The target is an FBD domain-containing protein from the Fusarium incarnatum-equiseti species complex.

Target sequence: MIFDHIDDILALPRQVLEKIWYFIFNFGDVGYDAKNGARDVTNEAIIRLAKALPNLRTVSLPSADKVGDEGFLALISNCPNLKLLEITPGSRSSSVTKITGKALDAFCAHLEWAPGLKQILIKNDESNKEFMKSVRELSKQREKLVVTLLKR

Starting minibinder: MRFELAPFIVPPDELPALREQADRIAAEVREHGGTATIRIDDDDATVRGRLTGRSKAEVRRSLRAVARVFLRGQDFTEAEIELVFEVLSIFRDD

Backbone model:
């Protein structure tokens, strides 16, 4: 179902896809069936999206319980104009995003990826020392980047 | 019948442009017979939105009006906008 929405986007002509700056997965109640949301979005779907939409500036994936390191890396490596990236879990899902320090370390190794990125919003455990080491190193390397860890 | 946006955060330097678009969105939705409420919280840069209407068709017309404002702001031509509405199922009347 959620894949049908990404497949719909990917059916657009390339010249239209190249104009898309924002991909925000929002959902709401439209009567009987509020099925749209990032809960069903997978790493594989995000990889396809990132490769098709190279000029994305903002990606917001609330309730993205299934998106982890692979999706994160696909976005930052394929979308050089990216400015804001939100990948946060649902209120009723696991307490943390599936993104680990490994993805942040890979980002540190690639200064050319998303050079204008200003904000990453994710949720993770601040007591995880290995993850927090990666966050600190990334923030040190990229002074204009804020990594926001959602606790709420 | 209503369609609500999940709250999302925008870069603070984009807030002034978004406020201008919110005014245009409200006007465009009213022109098509709907009601749009867009709230922007300056303290945390959070955007909340709601579209209401009497039917699914009326809400979808309002959703297309919202999308037109955003797509025009990104220099989409009217032909490109109509193609988006034809292709994406969220905009089609089913």
């Amino acid at each position: 179902m959620i894949f049908d929405h990404i497949d719909d986007i990917l059916a657009l002509p390339r010249q239209v896809l190249e104009k898309i700056w924002y991909f925000i997965f929002n959902f709401g109640d439209v009567g009987y069936d509020a099925k749209n949301g990032a809960r069903d979005v997978t790493n594989e779907a995000i990889i396809r999206l990132a490769k098709a939409l190279p000029n994305l500036r903002t990606v917001s994936l609330p309730s993205a319980d299934k998106v982890g390191d692979e999706g994160f890396l696909a976005l930052i490596s394929n979308c050089p104009n990216l400015k804001l990236l939100e990948i946060t879990p649902g209120s009723r899902s696991s307490s943390v995003t599936k993104i680990t320090g490994k993805a942040l370390d890979a980002f540190c190794a690639h200064l050319e990826w998303a050079p204008g990125l200003k904000q990453i919003l994710i949720k993770n455990d601040e007591s995880n020392k290995e993850f927090m080491k990666s966050v600190r190193e990334l923030s040190k390397q990229r002074e204009k980047l804020v990594v926001t860890l959602l606790k709420r | 019948m209503r369609f609500e946006l999940a709250p999302f955060i925008v870069p603070p330097d984009e807030l002034p442009a978004l406020r201008e678009q919110a005014d245009r969105i409200a006007a465009e939705v009213r022109e098509h017979g709907g009601t749009a409420t867009i709230r922007i919280d300056d303290d945390d840069a959070t955007v909340r939105g709601r579209l209401t209407g009497r039917s699914k068709a009326e809400v979808r017309r309002s959703l297309r009006a919202v999308a037109r404002v955003f797509l025009r702001g990104q220099d989409f031509t009217e032909a490109e906008i109509e193609l988006v509405f034809e292709v994406l199922s969220i905009f089609r009347d089913d």

Nothing here is measured in a lab: every structure and outcome is a computer prediction.

## Trial 1

Problem: The starting design is the reference, the best so far. What does Glu14Asp, in the binder's first helix, do?

Solution: It is predicted to be neutral, so the reference stays. Glu14 hydrogen-bonds to target Tyr22 and forms a salt bridge with target Lys83. The shorter aspartate keeps only the hydrogen bond, suggesting that the bridge adds little.

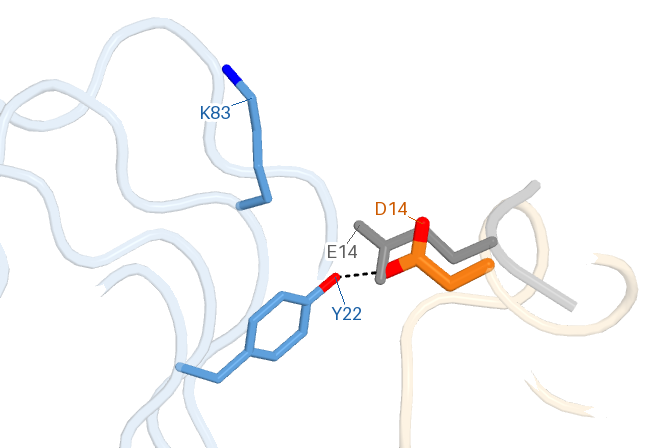
Glu14Asp with target Tyr22 and Lys83; close-ups show the old side chain gray, the new one orange and target residues blue. Here and below, any dashes link polar atoms that lie close in one sampled model; the discussion ignores those that don't recur across predictions.

## Trial 2

Problem: How does the binder fare with Gln74Glu in its second helix and Leu83Asn in its third?

Solution: It ranks worse, and both changes are dropped. Gln74 lies against target Trp21 and Tyr22 and hydrogen-bonds to the Trp21 backbone, while Leu83 rests on target Pro13. The variant cannot be placed reliably. Charge beside aromatic rings, or a polar group replacing a hydrophobic contact, could be responsible.

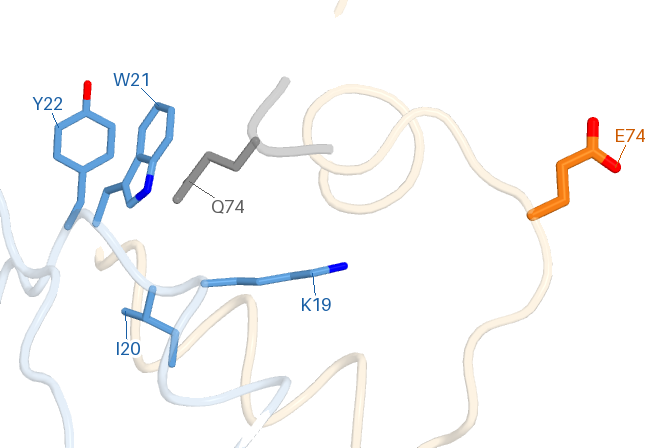
Gln74Glu, laid onto the reference pose, with target Lys19, Ile20, Trp21 and Tyr22.

## Trial 3

Problem: What follows from Ala6Pro in a binder loop, Asp13Glu in the first helix and Val87Ala in the third?

Solution: The ranking hardly moves, and the reference stands. Ala6 only grazes target Asn26 and Phe27, whereas proline settles against Ile24 and Asn26. Glu13 loses the aspartate's salt bridge to target Lys118, and Ala87 still meets target Leu12. The pose shifts, costing contacts with target Leu84, Tyr22 and Lys19, so gains and losses may cancel.

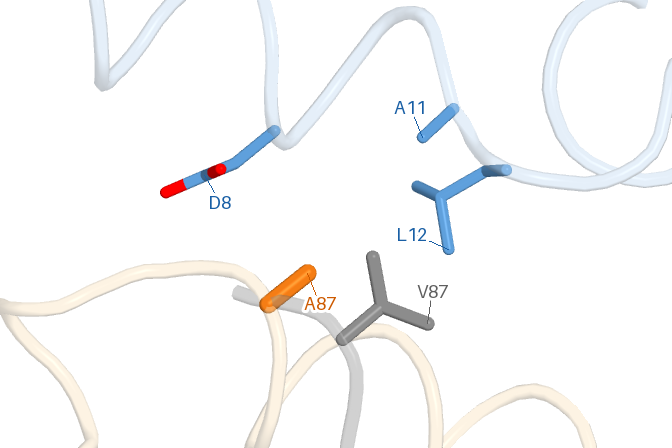
Val87Ala with target Asp8, Ala11 and Leu12.

## Trial 4

Problem: Does Leu88Val, in the loop after the binder's third helix, matter?

Solution: Predicted affinity stays about level, and the change is not kept. Leu88 covers target Asp8 and Ile9, while the shorter valine just brushes Asp8. Elsewhere, binder Ile9 gains contact with target Leu84, which may compensate.

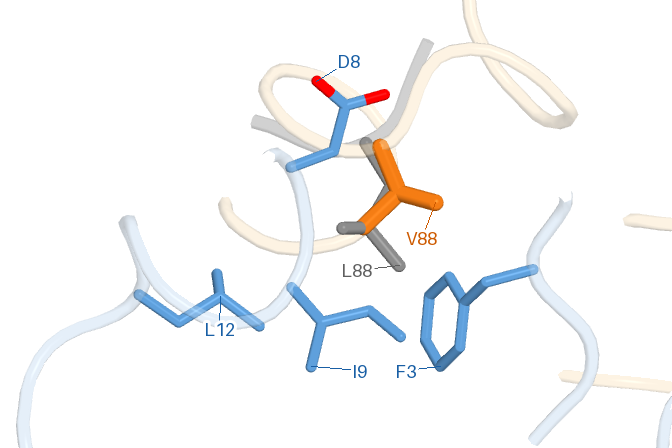
Leu88Val with target Phe3, Asp8, Ile9 and Leu12.

## Trial 5

Problem: What happens with Gln74Ile and Val84Ile, in the binder's second and third helices?

Solution: The pair is predicted to impair binding and is discarded. In the reference, Gln74 meets target Trp21 and Tyr22, and Val84 meets target Leu12. The new contacts are uncertain. Isoleucine may fit poorly at 74, where it branches near the backbone and lacks a hydrogen-bonding group, or be too bulky at 84.

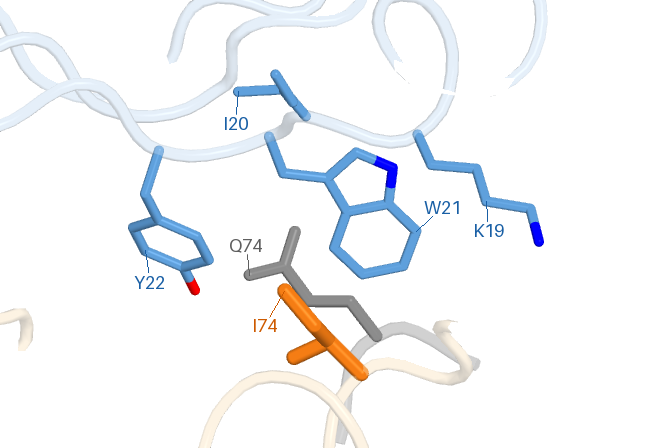
Gln74Ile with target Lys19, Ile20, Trp21 and Tyr22.

## Trial 6

Problem: How do Phe8Pro, in the binder's second strand, and the loop change Leu88Met compare with the reference?

Solution: Predicted affinity falls, so neither is adopted. Phe8 sits against target Ile24, and Leu88 against target Asp8 and Ile9, but no dependable arrangement emerges for the variant. Proline removes an aromatic ring and tends to disrupt strands, making it a plausible cause, though methionine may contribute.

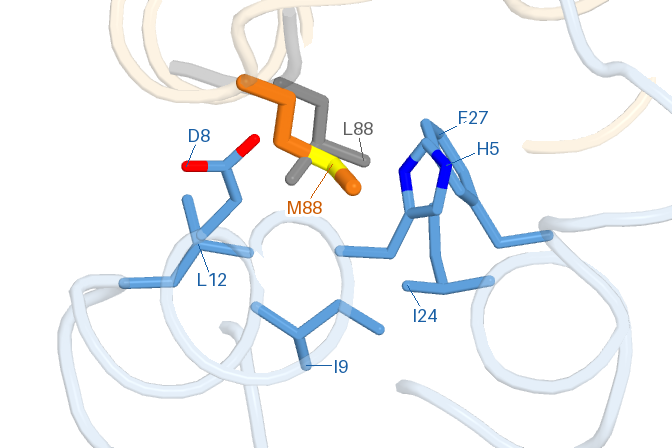
Leu88Met with target His5, Asp8, Ile9, Leu12, Ile24 and Phe27.

## Trial 7

Problem: What is the effect of Ser89Val, in the binder's last loop?

Solution: This change is predicted to be deleterious and is left behind. Ser89 hydrogen-bonds to target Asp8 through both backbone and side chain. Valine has no hydroxyl to offer the carboxylate, and the modelled complex becomes uncertain. A small polar residue seems to suit this spot.

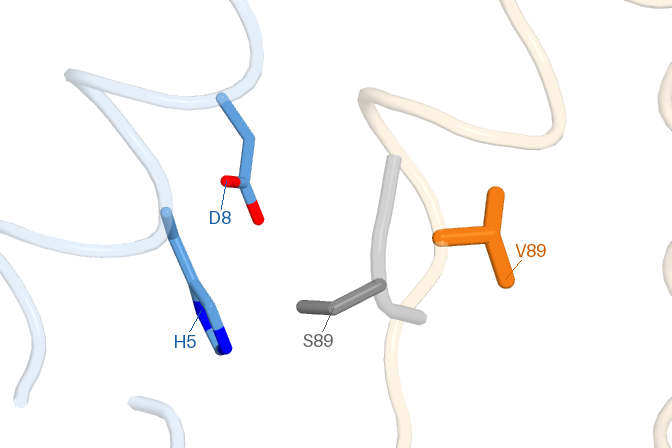
Ser89Val, laid onto the reference pose, with target His5 and Asp8.

## Trial 8

Problem: What comes of Met1Trp in the binder's first strand, with Pro11Leu and Phe76Gln in its loops?

Solution: The variant ranks worse, and the reference remains. Met1 makes no lasting contact, Pro11 touches target Leu84, and Phe76 lies across target Val16 and Lys19. The variant's position is unresolved. Losing the phenyl ring from a hydrophobic surface is a reasonable explanation, but no change is tested alone.

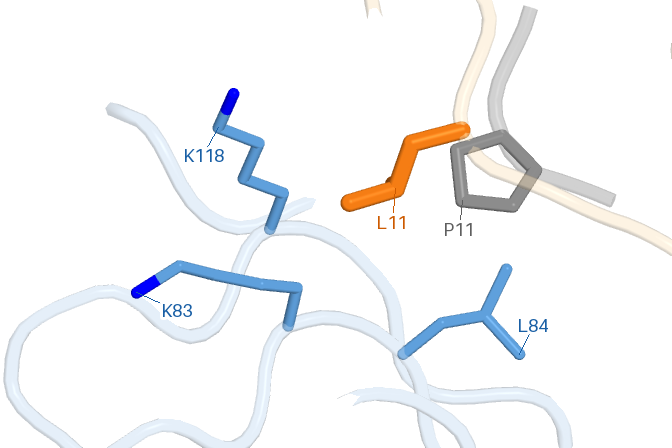
Pro11Leu with target Lys83, Leu84 and Lys118.

## Trial 9

Problem: How does the design respond to Phe3Tyr in its first strand and Gln74Met in its second helix?

Solution: The pair is predicted to improve binding and gives the new reference. Phe3 contacts target Gly28 and Val30, whereas tyrosine lies against Phe27. Met74 gives up glutamine's hydrogen bond and its contact with target Tyr22, and nestles against Ile20 and Trp21. Binder Phe76 also reaches Ile20, while Glu14 loses its bond to target Tyr22. A flexible, unbranched hydrophobic chain may suit this patch better than glutamate or isoleucine, although Tyr3 could equally account for the gain.

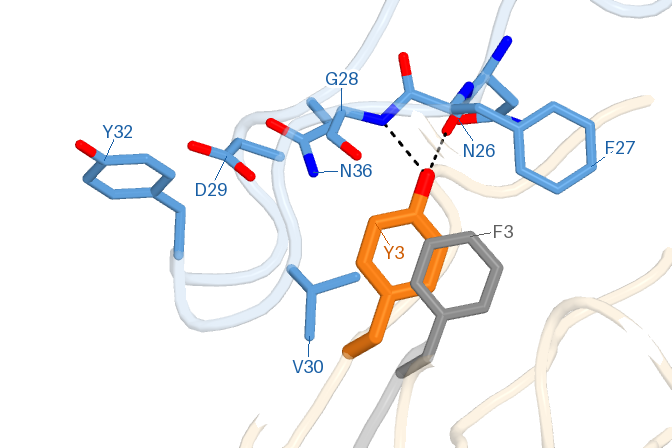
Phe3Tyr with target Asn26, Phe27, Gly28, Asp29, Val30, Tyr32 and Asn36.

## Trial 10

Problem: Does Ile9Leu, in the binder's second strand, make a difference?

Solution: The design ranks about the same, so Ile9 stays. Both residues touch target Leu121. Leucine lacks the backbone hydrogen bond that Ile9 makes to target Glu86, while binder Glu14 gains a salt bridge with target Lys83. Reshaping this hydrophobic side chain appears to achieve little.

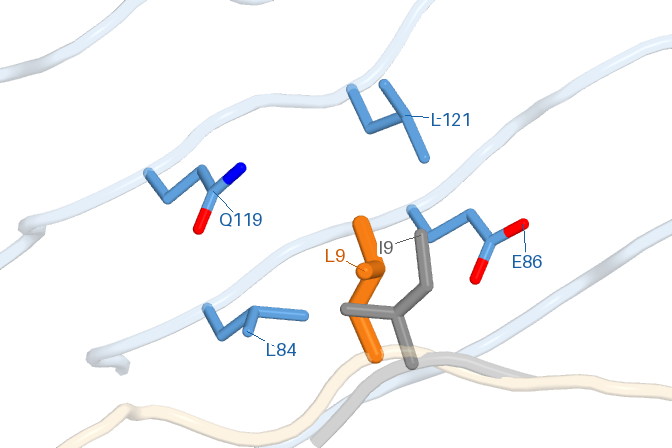
Ile9Leu with target Leu84, Glu86, Gln119 and Leu121.

## Trial 11

Problem: What do the binder's strand changes Tyr3Val and Phe8Thr do alongside the loop change Pro11Arg?

Solution: Together they are predicted to diminish binding, and none is retained. The original residues rest on target Phe27, Ile24 and Leu84, respectively, and the variant finds no convincing placement. Removing two aromatic rings and putting a charge beside a leucine could each erode hydrophobic contact.

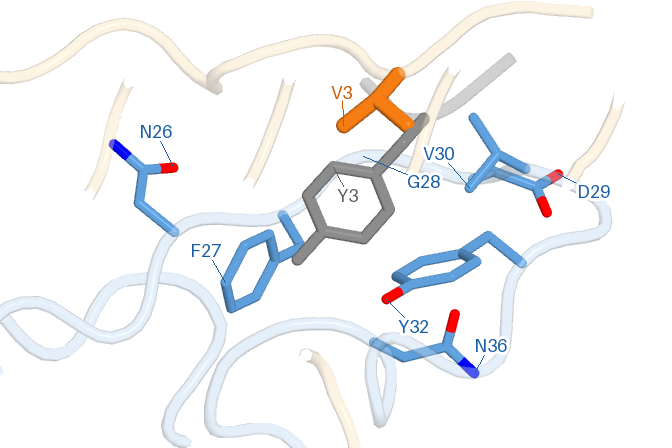
Tyr3Val with target Asn26, Phe27, Gly28, Asp29, Val30, Tyr32 and Asn36.

## Trial 12

Problem: Where does Lys56Arg, in the binder's second helix, leave the design?

Solution: Its predicted effect is neutral, and the reference is unchanged. Lys56 leans on target Val30. Arginine instead forms a salt bridge with target Asp29 and a hydrogen bond to the Val30 backbone. These bonds may only repay the lost packing and the cost of displacing water.

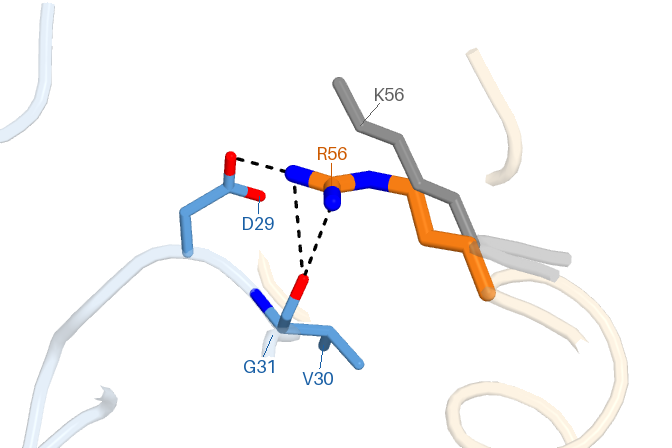
Lys56Arg with target Asp29, Val30 and Gly31.

## Trial 13

Problem: What does Ile9Ser do in the binder's second strand?

Solution: Predicted affinity rises, and this variant becomes the reference. Serine keeps isoleucine's backbone hydrogen bond to target Glu86 and its contact with target Leu121. Its hydroxyl adds hydrogen bonds to target Glu86 and Arg152. Satisfying these charged neighbors, which neither isoleucine nor leucine can do with its side chain, probably explains the gain.

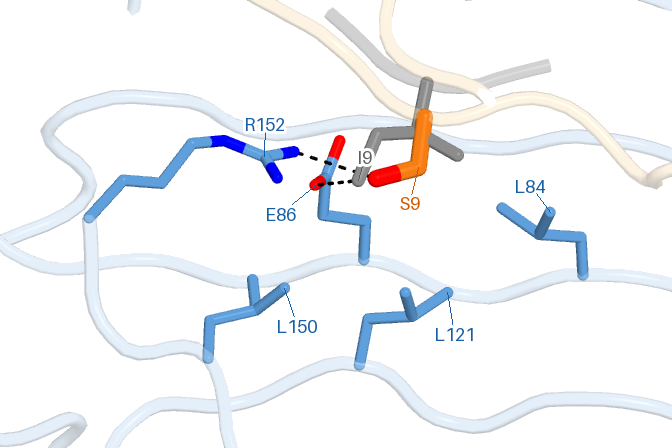
Ile9Ser with target Leu84, Glu86, Leu121, Leu150 and Arg152.

## Trial 14

Problem: How do Phe8Tyr and Ser9Arg in the binder's second strand fare with the loop change Phe76Trp?

Solution: The design ranks far worse and is set aside. In the reference, Phe8 meets target Ile24, Ser9 bonds to Glu86 and Arg152, and Phe76 covers Val16, Lys19 and Ile20. The variant yields no trustworthy contacts. All three replacements are larger, so crowding is plausible, and Arg9 might also repel target Arg152.

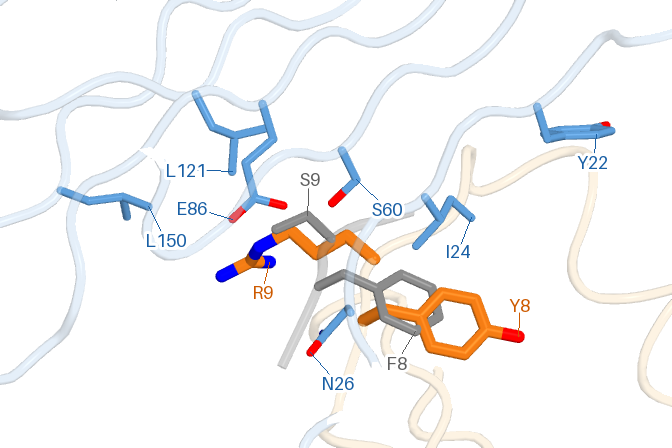
Ser9Arg and Phe8Tyr with target Tyr22, Ile24, Asn26, Ser60, Glu86, Leu121 and Leu150.

## Trial 15

Problem: What does the loop change Leu88Val do in the present reference?

Solution: Here it is predicted to impair binding, so Leu88 stays. Valine still touches target Asp8 and Ile9, and binder Ile90 gains contact with target His5. However, binder Tyr3 loses a hydrogen bond to the backbone of target Asn26, and binder Lys56 and Val59 leave target Val30. The local contacts do not explain the decline. Since this change is neutral in trial 4, its effect seems to depend on the rest of the binder.

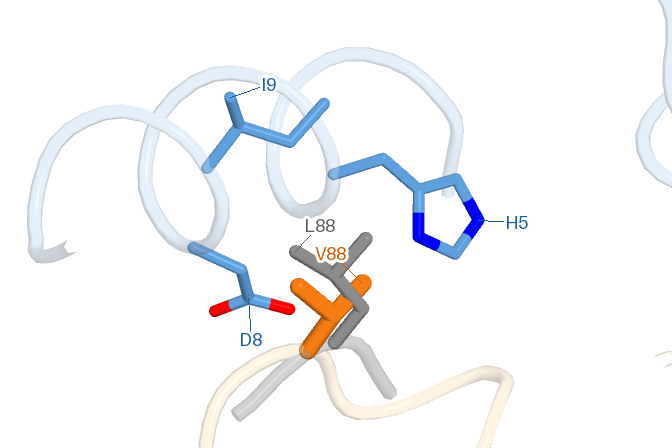
Leu88Val with target His5, Asp8 and Ile9.

## Trial 16

Problem: What results from Tyr3Phe in the binder's first strand, with Ser89Arg and Phe91Trp in its last loop?

Solution: Predicted affinity falls sharply, and the reference holds. Phe3 touches target Phe27 and Gly28 but lacks tyrosine's hydrogen bonds to the Asn26 and Phe27 backbone. Arg89 loses serine's backbone bond to target Asp8 and scarcely meets it, despite the opposite charge. Trp91 gives up the contact that Phe91 makes with target Phe27.

Elsewhere, binder Ser9 loses a hydrogen bond to target Glu86 and binder Phe70 leaves target Tyr22, while binder Ile90 gains target His5. The losses probably add up, and no single change can be blamed.

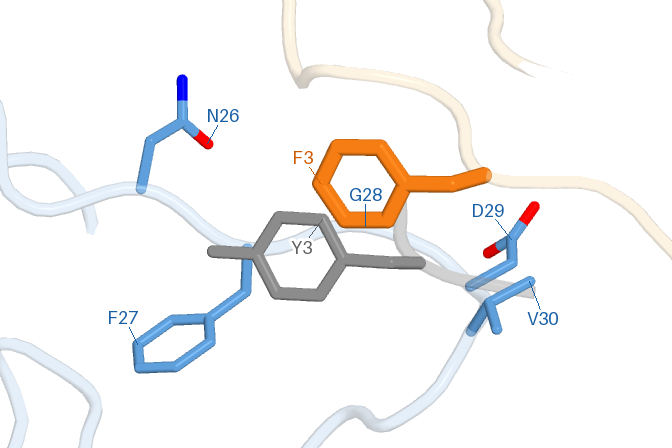
Tyr3Phe with target Asn26, Phe27, Gly28, Asp29 and Val30.

## Trial 17

Problem: How do the binder's loop changes Pro11Leu and Asp75Gly fare with Leu18Arg in its first helix?

Solution: They are predicted to boost binding, and all three enter the new reference. Leu11 keeps proline's contact with target Leu84 and extends to Lys118. Arg18 skims target Tyr22, whereas Leu18 has no consistent partner. Gly75 preserves aspartate's hydrogen bond to target Lys19, which needs only the backbone. The broader reach of Leu11 may help, but it is never tested alone and also appears in the unsuccessful combination of trial 8.

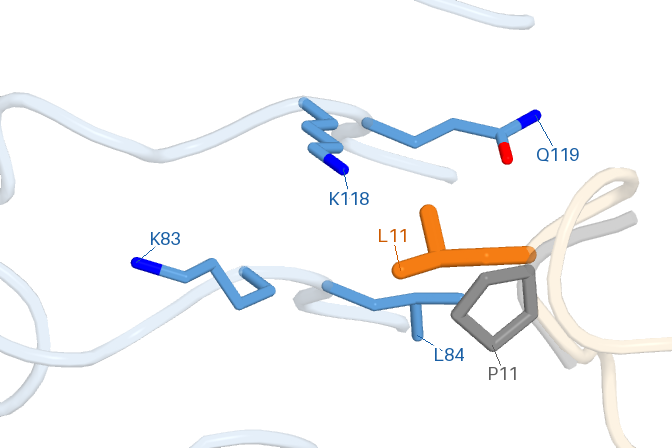
Pro11Leu with target Lys83, Leu84, Lys118 and Gln119.

## The overall best design

The design from trial 17 ranks far better than the start, and its interface is predicted with confidence. It carries Phe3Tyr, Ile9Ser, Pro11Leu, Leu18Arg, Gln74Met and Asp75Gly.

Final sequence: MRYELAPFSVLPDELPARREQADRIAAEVREHGGTATIRIDDDDATVRGRLTGRSKAEVRRSLRAVARVFLRGMGFTEAEIELVFEVLSIFRDD

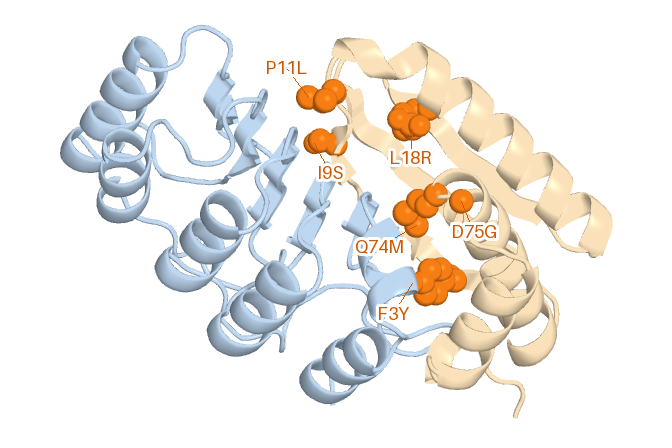
The final complex, with the target pale blue, the binder pale orange and side chains that differ from the start as orange spheres.

## What this target wants

The predictions favor a small hydroxyl side chain at binder position 9, bonding to target Glu86 and Arg152; this is the only gain traced to a single change. Serine also beats valine at binder position 89, near target Asp8.

Hydrophobic contacts carry much of the remaining modelled interface. Binder Phe8 meets target Ile24, Leu11 meets Leu84, and Met74 and Phe76 cover the patch from Val16 to Tyr22. Binder Leu83, Val84, Val87 and Leu88 line the target stretch from Asp8 to Pro13. Binder Tyr3 offers a ring to target Phe27 and a hydrogen bond to the Asn26 backbone. Support for most of these choices comes from combined changes, so it is less certain.

The predictions discourage shortening binder Leu88 in the improved design and, more tentatively, replacing Phe8 or Phe76, putting glutamate or isoleucine at 74, or placing arginine at 9, 11 or 89. Gaining or losing a salt bridge at binder position 14 or 56 makes little predicted difference.